# Designing an antibody Fv against cereblon

A methionine stood out at this site, its flexible, sulfur-bearing side chain following a leucine, a proline and a phenylalanine along a hydrophobic strand. It belonged to the target, the protein cereblon from Drosophila ananassae.

Target sequence: LSRVPGVDYLEHILFPGEVLPFMIDGSLFDDEMPGLDGLIFGVGFPLMQPPEDNPHKLYGVTCQVYEKGESGRQLVFYKSRALQRIVINCDDIQGPPQYIARNPTSKCFSKVKILPEYFLPEPLKCVDMGSMSRFRDIPSMRDKYRRYQLSSTPWPADACQEYAYEEIVERARKKLEIHKIDTMPRCPIQLSFWLVRNLHLTEKMMRLTFLTDSVNTRLQLIGSTLKEES

Starting Fv: VH: QVQLVQSGAEVKKPGSSVKVSCKASGYTFTSYWMHWVRQAPGQGLEWIGAINPEGGSTAYNQKFKGRATITADKSTSTAYMELSSLRSEDTAVYYCARGDTYLDYSGYFDYWGQGTLVTVSS VL: QIQLTQSPSSLSASVGDRVTITCSASQSISYMYWYQQKPGKAPKAWIYAASSLQSGVPSRFSGSGSGTDYTLTISSLQPEDFATYYCQQYNYYPLTFGGGTKVEIK

Predicted complex (target, then binder):
Amino acid sequence: LSRVPGVDYLEHILFPGEVLPFMIDGSLFDDEMPGLDGLIFGVGFPLMQPPEDNPHKLYGVTCQVYEKGESGRQLVFYKSRALQRIVINCDDIQGPPQYIARNPTSKCFSKVKILPEYFLPEPLKCVDMGSMSRFRDIPSMRDKYRRYQLSSTPWPADACQEYAYEEIVERARKKLEIHKIDTMPRCPIQLSFWLVRNLHLTEKMMRLTFLTDSVNTRLQLIGSTLKEES
Amino acid sequence: QVQLVQSGAEVKKPGSSVKVSCKASGYTFTSYWMHWVRQAPGQGLEWIGAINPEGGSTAYNQKFKGRATITADKSTSTAYMELSSLRSEDTAVYYCARGDTYLDYSGYFDYWGQGTLVTVSS
Amino acid sequence: QIQLTQSPSSLSASVGDRVTITCSASQSISYMYWYQQKPGKAPKAWIYAASSLQSGVPSRFSGSGSGTDYTLTISSLQPEDFATYYCQQYNYYPLTFGGGTKVEIK
């Protein structure tokens, strides 16, 4: 779990790796105030279905300020980059996000749960269940055998096919314009989010890909839209 | 329900000034930036400037700096745009528009006023 | 300032046609915004954050793109889609709009 100094809201999904520019009323700063460079804050998506149908939680992302853009004395322009998918607990949010808009010196924090990014680069290997089968018929060992069987159950064939990362990447390359291929991330986690924006996915598919913790499954969802082109 | 209602059409002579109002309702006026955008007949959209009604801070397109003055009255939830030293090329429909973010992500205009035609002719 | 170049400036198409409008920025931006404007009316917010449809916008509309190149697509043009479409950026000021694309139905 992590804390961030405040949360803003965005009516559309922002994926990790994307840039979020914003402007702040410069009159809220004094001349001695350090800039927001490096600041990490939360951005919630109020139009997404709440996690666990809990109205006090939001899906969102962390963003980190990395650049101060062109600005006047009254408006200060910043750039931030989304880093991580999160769940925000709104019970810890104290009013509107004040440190970015109204009070950059605010020490209010929100608790967030960082969502995982799972990636398996190769198909899972089945565990040989035969070495444990001799305990199946021994009553005193039945609980141990069942726990071993559940922990050692081979992946289904469909799940192993979902981890065919290189095939999905190749299908995506066939759909992309040449100038975009040069900017294609090499990291599979970053690539899965980058593809969402660059392949013209529907909003339904963007929501599904954001909600998926497995990078391999996310790439498979993206790949399925590539097969459904008319 | 968000509404932006603008003042009526005006006819002005070159060299004069015009002040267009935009009354906001249905939301917290001080929580959103108010922008002004104009459109000359048969032409595209051009951003004039914006105001944060909370503190009164403004930003202007450099093309209009020195001639445009954007103000806001929190007590009436009304924004104003005054353009001075009018020329015939300032003939346009002037729109107010609300930013789409709750506080800081202004620049996407989710609600627009109906527009105010300002005609500059001798 | 950021120049937004829309193409084409106008087009005519038949009901049911697929229509694509492009908007190119003079430098990289994060998101493109789109507005629909019918004659005599104020612009309406249409697509935000490059690809998200505003409430009430038909699913035949879609937006896409990143960096400098963005598109608005109508998969099957309808008579009510006759309008002028504008792209807009807000990464840098002054905030700027594209020149517009007028869609006329034959």
């Amino acid at each position: 779990l992590s804390r961030v100094p405040g949360v803003d809201y965005l009516e559309h999904i922002l994926f990790p790796g994307e840039v979020l520019p914003f402007m702040i009323d410069g009159s809220l700063f004094d001349d001695e105030m350090p800039g927001l460079d490096g600041l990490i804050f939360g951005v919630g998506f109020p139009l997404m279905q709440p996690p666990e149908d809990n109205p006090h939680k939001l899906y969102g992302v962390t963003c980190q300020v990395y650049e101060k853009g062109e600005s006047g004395r009254q408006l200060v322009f910043y750039k931030s980059r989304a880093l991580q998918r999160i769940v925000i607990n709104c019970d810890d949010i104290q009013g509107p996000p004040q440190y970015i808009a109204r009070n950059p010196t605010s020490k209010c924090f929100s608790k967030v749960k960082i969502l995982p990014e799972y990636f398996l680069p190769e198909p899972l290997k089945c565990v040989d269940m035969g070495s444990m089968s001799r305990f199946r018929d021994i009553p005193s060992m039945r609980d141990k055998y069942r726990r071993y069987q559940l922990s050692s159950t081979p992946w289904p064939a469909d799940a192993c096919q979902e981890y065919a990362y290189e095939e999905i990447v190749e299908r995506a390359r066939k759909k992309l314009e040449i100038h975009k291929i040069d900017t294609m991330p090499r990291c599979p986690i970053q690539l899965s989010f980058w593809l969402v924006r660059n392949l013209h996915l529907t909003e339904k598919m963007m929501r599904l890909t954001f909600l998926t913790d497995s990078v391999n499954t996310r790439l498979q969802l993206i790949g399925s839209t590539l097969k459904e082109e008319s | 329900q968000v509404q932006l209602v603008q003042s009526g059409a005006e006819v002005k002579k070159p060299g004069s000034s015009v002040k267009v109002s935009c009354k906001a309702s249905g939301y917290t006026f001080t929580s959103y930036w108010m922008h002004w955008v104009r459109q000359a007949p048969g032409q595209g959209l051009e951003w004039i400037g914006a105001i944060n009604p909370e503190g009164g801070s403004t930003a202007y397109n450099q093309k209009f700096k020195g001639r445009a003055t954007i103000t806001a009255d929190k007590s009436t939830s009304t924004a104003y745009m005054e353009l001075s030293s009018l020329r015939s090329e300032d003939t346009a429909v002037y729109y107010c528009a609300r930013g789409d973010t709750y506080l800081d992500y202004s620049g996407y205009f989710d609600y627009w006023g109906q527009g105010t035609l300002v005609t500059v002719s001798s | 300032q950021i120049q937004l170049t829309q193409s084409p400036s106008s087009l005519s198409a038949s009901v049911g046609d697929r229509v694509t409008i492009t908007c190119s920025a003079s430098q990289s931006i994060s998101y493109m915004y789109w507005y629909q404007q019918k004659p005599g009316k104020a612009p309406k917010a249409w697509i935000y954050a490059a690809s998200s449809l505003q409430s009430g916008v038909p699913s035949r509309f879609s937006g896409s793109g990143s960096g400098t190149d963005y598109t608005l697509t109508i998969s099957s043009l309808q008579p009510e889609d006759f309008a002028t479409y504008y792209c807009q950026q807000y990464n840098y000021y002054p905030l700027t709009f594209g020149g517009g694309t007028k869609v006329e139905i034959k």

All structures and changes in binding were computed from modelled interfaces, not measured. The prefixes H: and L: mark the binder's heavy and light chains, and target residues carry no prefix. Numbering is sequential along each chain. Each design was compared with the parent sequence, the best found up to that point.

## Design 1: L:S30W

The edit L:S30W in CDR-L1 left predicted binding unchanged. Tryptophan offered much more surface than serine, but neither this design nor the starting Fv could be placed reliably on cereblon. The edit was dropped.

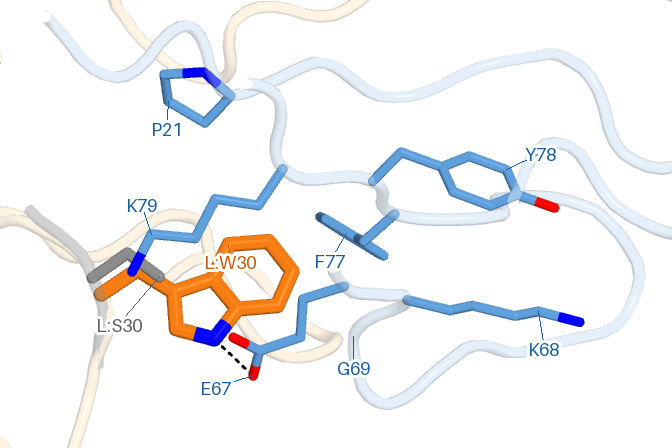
L:S30W is shown near Pro21, Phe77 and Lys79, with the old binder overlaid on the new pose, the old side chain gray, the new one orange and the target blue. Only one of the repeated predictions is pictured each time, with dashes for its possible hydrogen bonds; the discussion ignores those that don't recur across predictions.

## Design 2: H:A50D and L:Y92S

With H:A50D in CDR-H2 and L:Y92S in CDR-L3, predicted binding stayed equally poor. Adding a negative charge and removing an aromatic ring produced no trustworthy interface, and neither edit was kept.

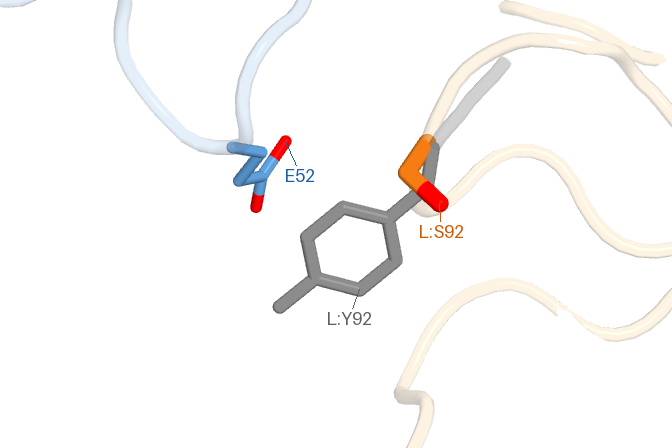
L:Y92S is shown in an overlay near Glu52.

## Design 3: H:A59R and L:Y92S

Pairing H:A59R in CDR-H2 with L:Y92S made no difference to predicted binding. The Fv's placement remained uncertain with the long, positive arginine, so the parent sequence stood.

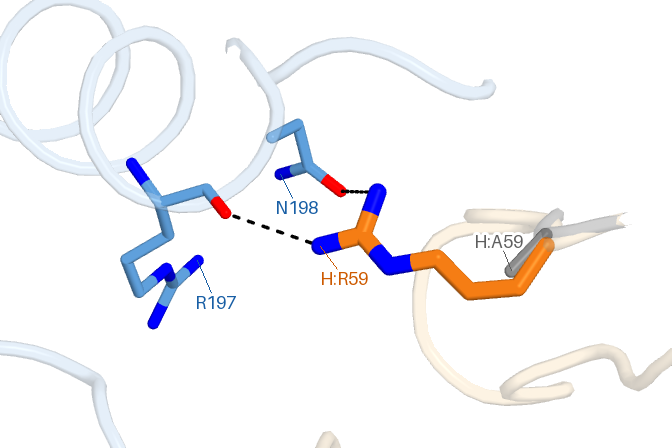
H:A59R is shown in an overlay near Arg197 and Asn198.

## Design 4: H:S57K, H:A59Y and L:Y92S

After H:S57K, H:A59Y and L:Y92S, predicted binding was again unchanged. CDR-H2 gained a positive charge and an aromatic ring, but there were still no dependable contacts to interpret. The edits were discarded.

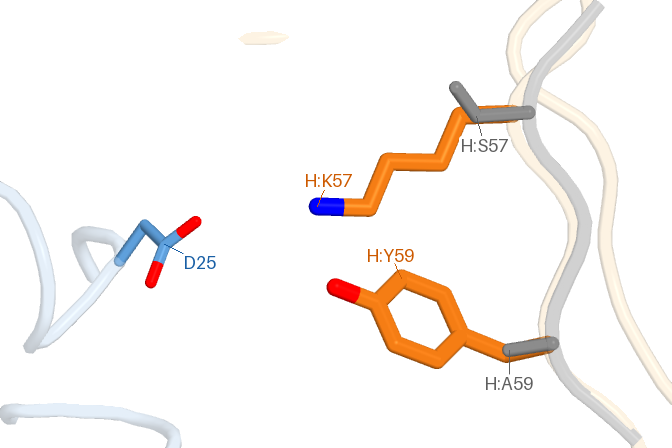
H:S57K and H:A59Y are shown in an overlay near Asp25.

## Design 5: H:W33Y, H:Y102F and L:L95W

Together, H:W33Y in CDR-H1, H:Y102F in CDR-H3 and L:L95W in CDR-L3 greatly improved predicted binding. A defined interface appeared for the first time. H:Tyr33 lay against Met23 and Leu75 and hydrogen-bonded to the backbone of Asp25. H:Phe102 met Leu28, while L:Trp95 covered Met23 and Phe77.

Tyrosine plausibly suited the edge of this hydrophobic patch, because its ring can bury nonpolar surface while its hydroxyl reaches a polar partner. No single edit could be credited, however, and all three entered the parent sequence.

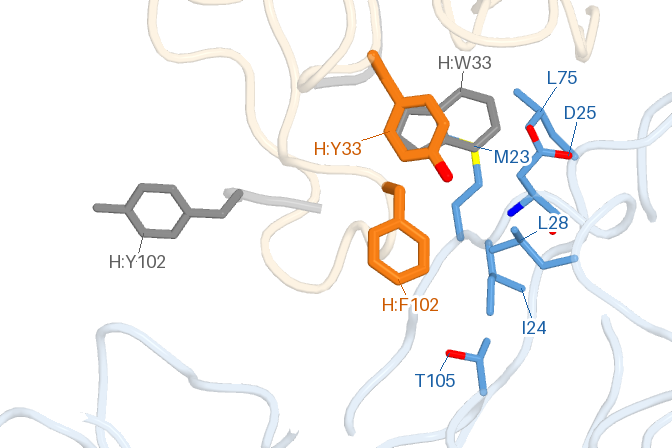
H:Y102F and H:W33Y are shown in an overlay with Met23, Asp25, Leu28 and Leu75.

## Design 6: L:Y92S

On its own, L:Y92S left predicted binding essentially unchanged. The tyrosine had only grazed Lys79, whereas serine hydrogen-bonded to it. The Fv also shifted: H:Tyr33 gained a hydrogen bond to the Met23 backbone as H:Asp104 lost one, and H:Ala59 left Phe77. Gains and losses may have cancelled, and the edit was not adopted.

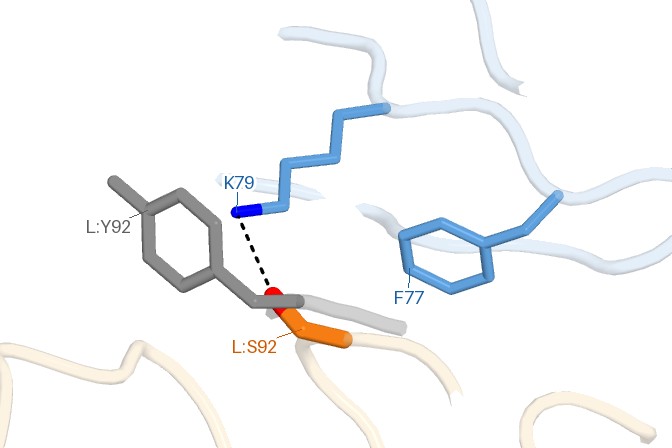
L:Y92S is shown beside Phe77 and Lys79.

## Design 7: H:E54K, H:D100S and L:Y92S

The combination of H:E54K, H:D100S and L:Y92S had no appreciable effect on predicted binding. Neither heavy-chain position touched the target consistently before or after, which may explain why their charges mattered little. L:Ser92 again bonded to Lys79, while light-chain contacts with Leu14, Glu70 and His200 disappeared. The parent sequence was retained.

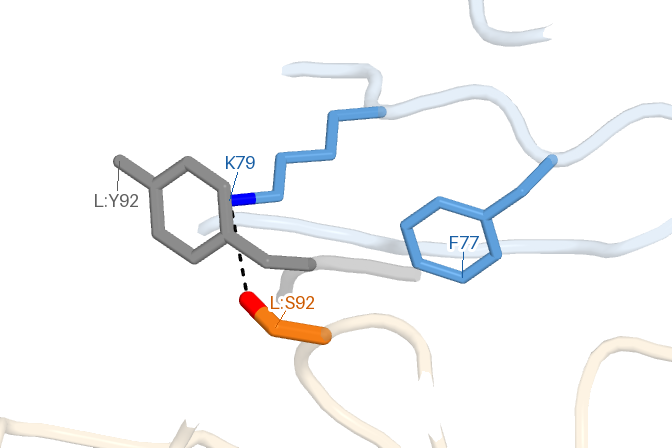
L:Y92S is drawn with Phe77 and Lys79.

## Design 8: L:Y92S and L:W95L

Combining L:Y92S with L:W95L, a return to the original leucine, improved predicted binding. L:Ser92 merely brushed Phe77 and Lys79, and L:Leu95 did not maintain the tryptophan's contacts with Met23 and Phe77. Meanwhile L:Tyr90 settled against Phe77, and H:Ala59 lost touch with it.

Since L:Y92S alone had been neutral, the leucine probably made the difference, alone or with the serine. A smaller side chain may have given L:Tyr90 room to pack. Both edits were carried forward.

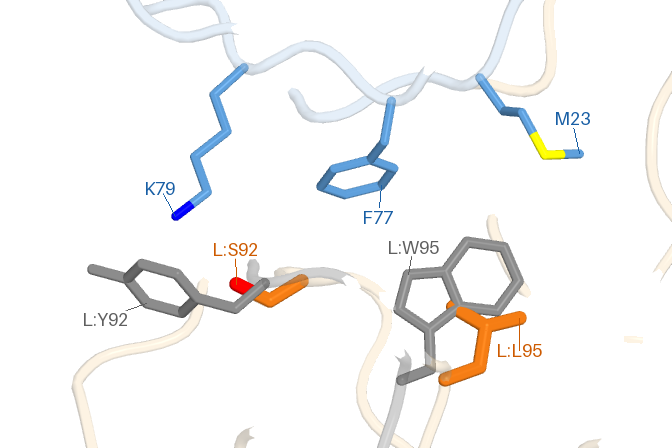
L:W95L and L:Y92S are shown with Met23, Phe77 and Lys79.

## Design 9: H:E54Y

The single edit H:E54Y in CDR-H2 sharply reduced predicted binding. The glutamate had had no lasting target partner, and the tyrosine only skimmed Arg102. Elsewhere, Leu75 lost both its packing with H:Tyr33 and its backbone hydrogen bond with H:Thr58, and H:Leu103 left Pro104.

The bulky ring may have disturbed the fit along the Leu75 strand, at a cost that new hydrogen bonds to Met23, Gln74 and Gln98 did not repay. The edit was rejected.

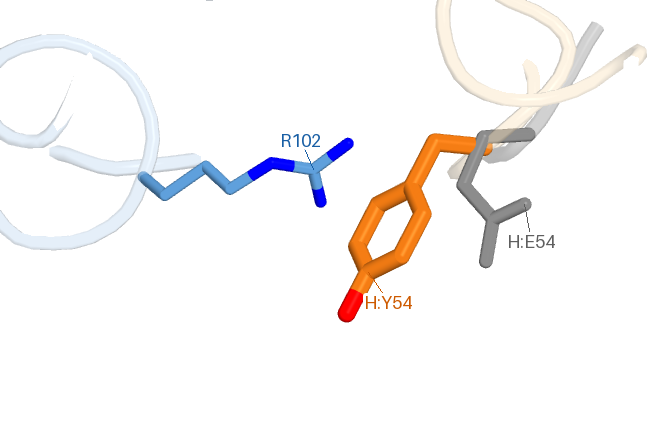
H:E54Y is shown near Arg102.

## Design 10: H:G99V and H:G107T

With H:G99V and H:G107T in CDR-H3, predicted binding was reduced. Neither position engaged the target steadily in either form. Yet H:Leu103 lost Phe22 and Pro104, and L:Ala49 lost His12, although the heavy chain gained contacts with Arg73 and Gln74.

Glycine permits backbone shapes that beta-branched valine and threonine resist, so one or both glycines may have helped the loop present H:Leu103. Both stayed in the parent sequence.

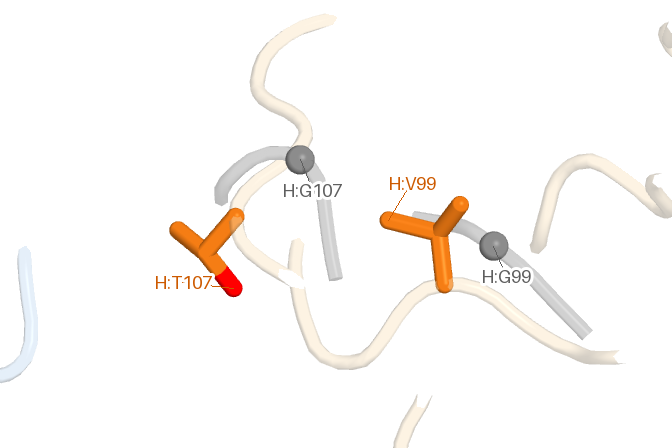
H:G99V and H:G107T are shown with no target residue near enough to draw.

## Design 11: L:S92D

Introducing L:S92D left predicted binding about the same. Aspartate turned a glancing contact with Lys79 into a salt bridge. The attraction may have been offset by the cost of stripping water from the two charges. Serine was kept.

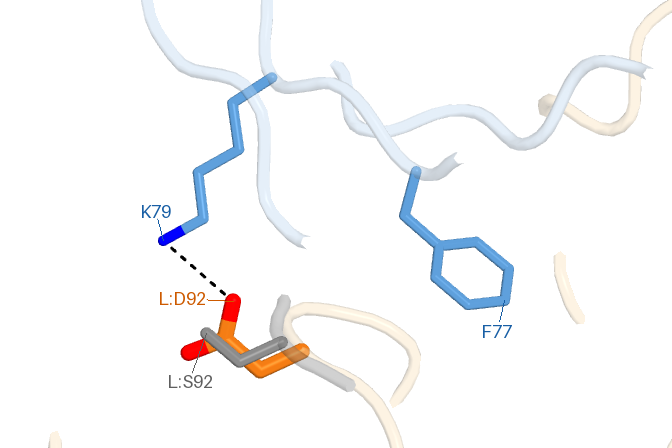
L:S92D is shown beside Phe77 and Lys79.

## Design 12: H:Y105S, H:S106Q and L:S51D

The edits H:Y105S and H:S106Q in CDR-H3, with L:S51D in CDR-L2, improved predicted binding. H:Tyr105 had hydrogen-bonded to Asp8 and nestled among Leu10, Leu20, Phe22, Phe41 and Pro104, whereas serine scarcely reached Glu11. At the two previously unengaged positions, H:Gln106 brushed Met23 and L:Asp51 hydrogen-bonded to His12, a natural partner for a carboxylate.

H:Phe102 also gained packing against Tyr9 and Leu10, although H:Asp100 came close to the similarly charged Glu11. The rearranged loop and the His12 bond may together have outweighed the lost tyrosine contacts. All three edits joined the parent sequence, with their separate contributions unresolved.

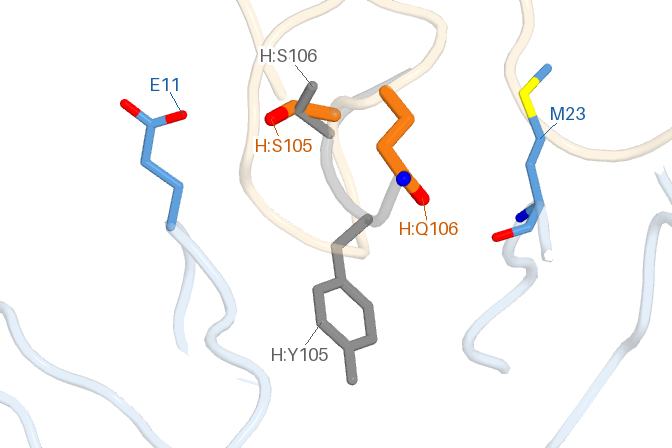
H:Y105S and H:S106Q are shown in an overlay with Glu11 and Met23.

## Design 13: H:S105Y, H:Q106L and L:D51S

When H:S105Y, H:Q106L and L:D51S were made together, predicted binding was reduced. The restored tyrosine did not regain its earlier seat and only grazed Arg3 and Glu11. H:Leu106 rested against Phe22 and Ala101, but L:Ser51 lacked the bond to His12. H:His35 also parted from Met23, and H:Phe102 from Tyr9. These losses apparently exceeded the gains, and the edits were dropped.

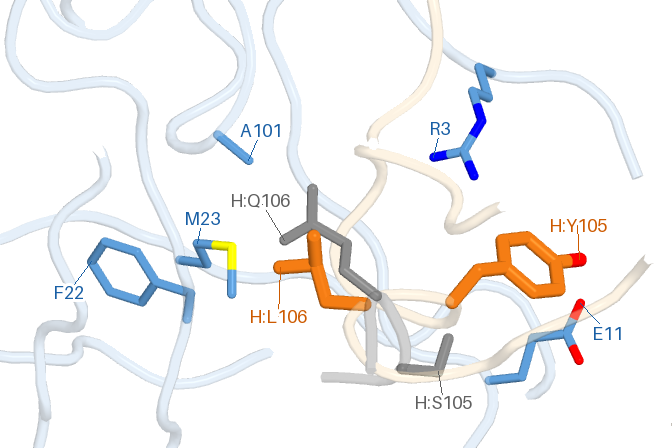
H:Q106L and H:S105Y are shown with Arg3, Glu11, Phe22, Met23 and Ala101.

## Design 14: H:Q106Y and L:D51S

The pair H:Q106Y and L:D51S reduced predicted binding. Where glutamine had lightly touched Met23, tyrosine lay against Leu10, His12 and Leu20, and the Fv shifted. Once more the His12 hydrogen bond vanished, H:His35 left Met23 and H:Phe102 left Tyr9.

As in design 13, a more hydrophobic residue at H:106 came with the removal of L:Asp51, so either could have been responsible. The parent sequence was retained.

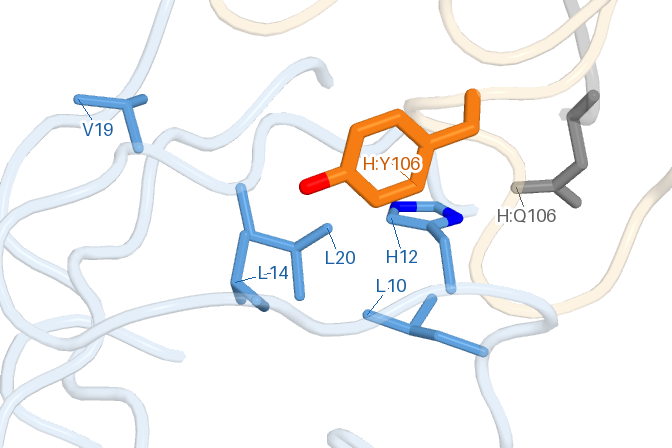
H:Q106Y is shown in an overlay with Leu10, His12 and Leu20.

## The final sequence

Design 12 was the best overall, carrying H:W33Y, H:Y102F, H:Y105S, H:S106Q, L:S51D and L:Y92S. Its predicted binding was greatly improved over the start, and its interface was modelled with moderate confidence.

Final Fv: VH: QVQLVQSGAEVKKPGSSVKVSCKASGYTFTSYYMHWVRQAPGQGLEWIGAINPEGGSTAYNQKFKGRATITADKSTSTAYMELSSLRSEDTAVYYCARGDTFLDSQGYFDYWGQGTLVTVSS VL: QIQLTQSPSSLSASVGDRVTITCSASQSISYMYWYQQKPGKAPKAWIYAADSLQSGVPSRFSGSGSGTDYTLTISSLQPEDFATYYCQQYNSYPLTFGGGTKVEIK

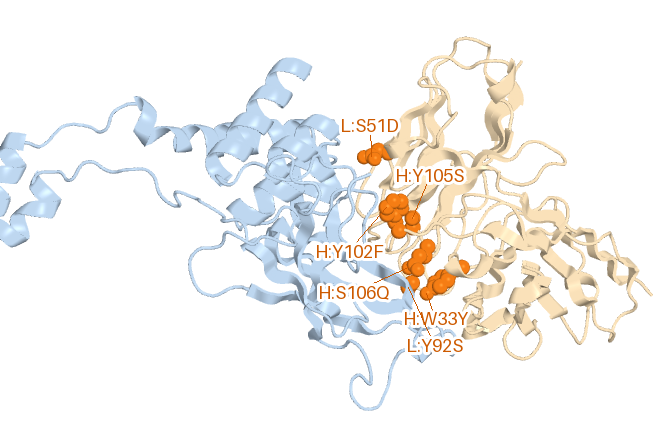
The whole complex is shown with cereblon pale blue, the Fv pale orange and the side chains that differ from the start as orange spheres.

## What the predictions favored

The predictions favored aromatic side chains around Met23 and its hydrophobic neighbors. H:Tyr33 spanned Met23 and Leu75, while L:Tyr90 and L:Tyr93 spanned Met23 and Phe77. H:His35 and L:Leu95 also touched the methionine in the final model, with leucine apparently preferable to tryptophan at L:95.

A second group of contacts used nonpolar CDR-H3 residues, with H:Phe102 against Tyr9 and Leu10, and H:Leu103 against Leu10 and Phe22. Small polar residues supplied hydrogen bonds: H:Asn52 and H:Ser57 to Asp25, L:Asp51 to His12, and H:Thr58 through its backbone to Leu75. Serine at H:105 and glutamine at H:106 were favored as a set with L:Asp51.

The predictions disfavored tyrosine at H:54, beta-branched residues replacing both H:Gly99 and H:Gly107, and leucine or tyrosine at H:106 combined with the loss of L:Asp51. Neither a hydrogen bond nor a salt bridge to Lys79 improved predicted binding by itself, so a new contact was best judged alongside its effects on the rest of the interface.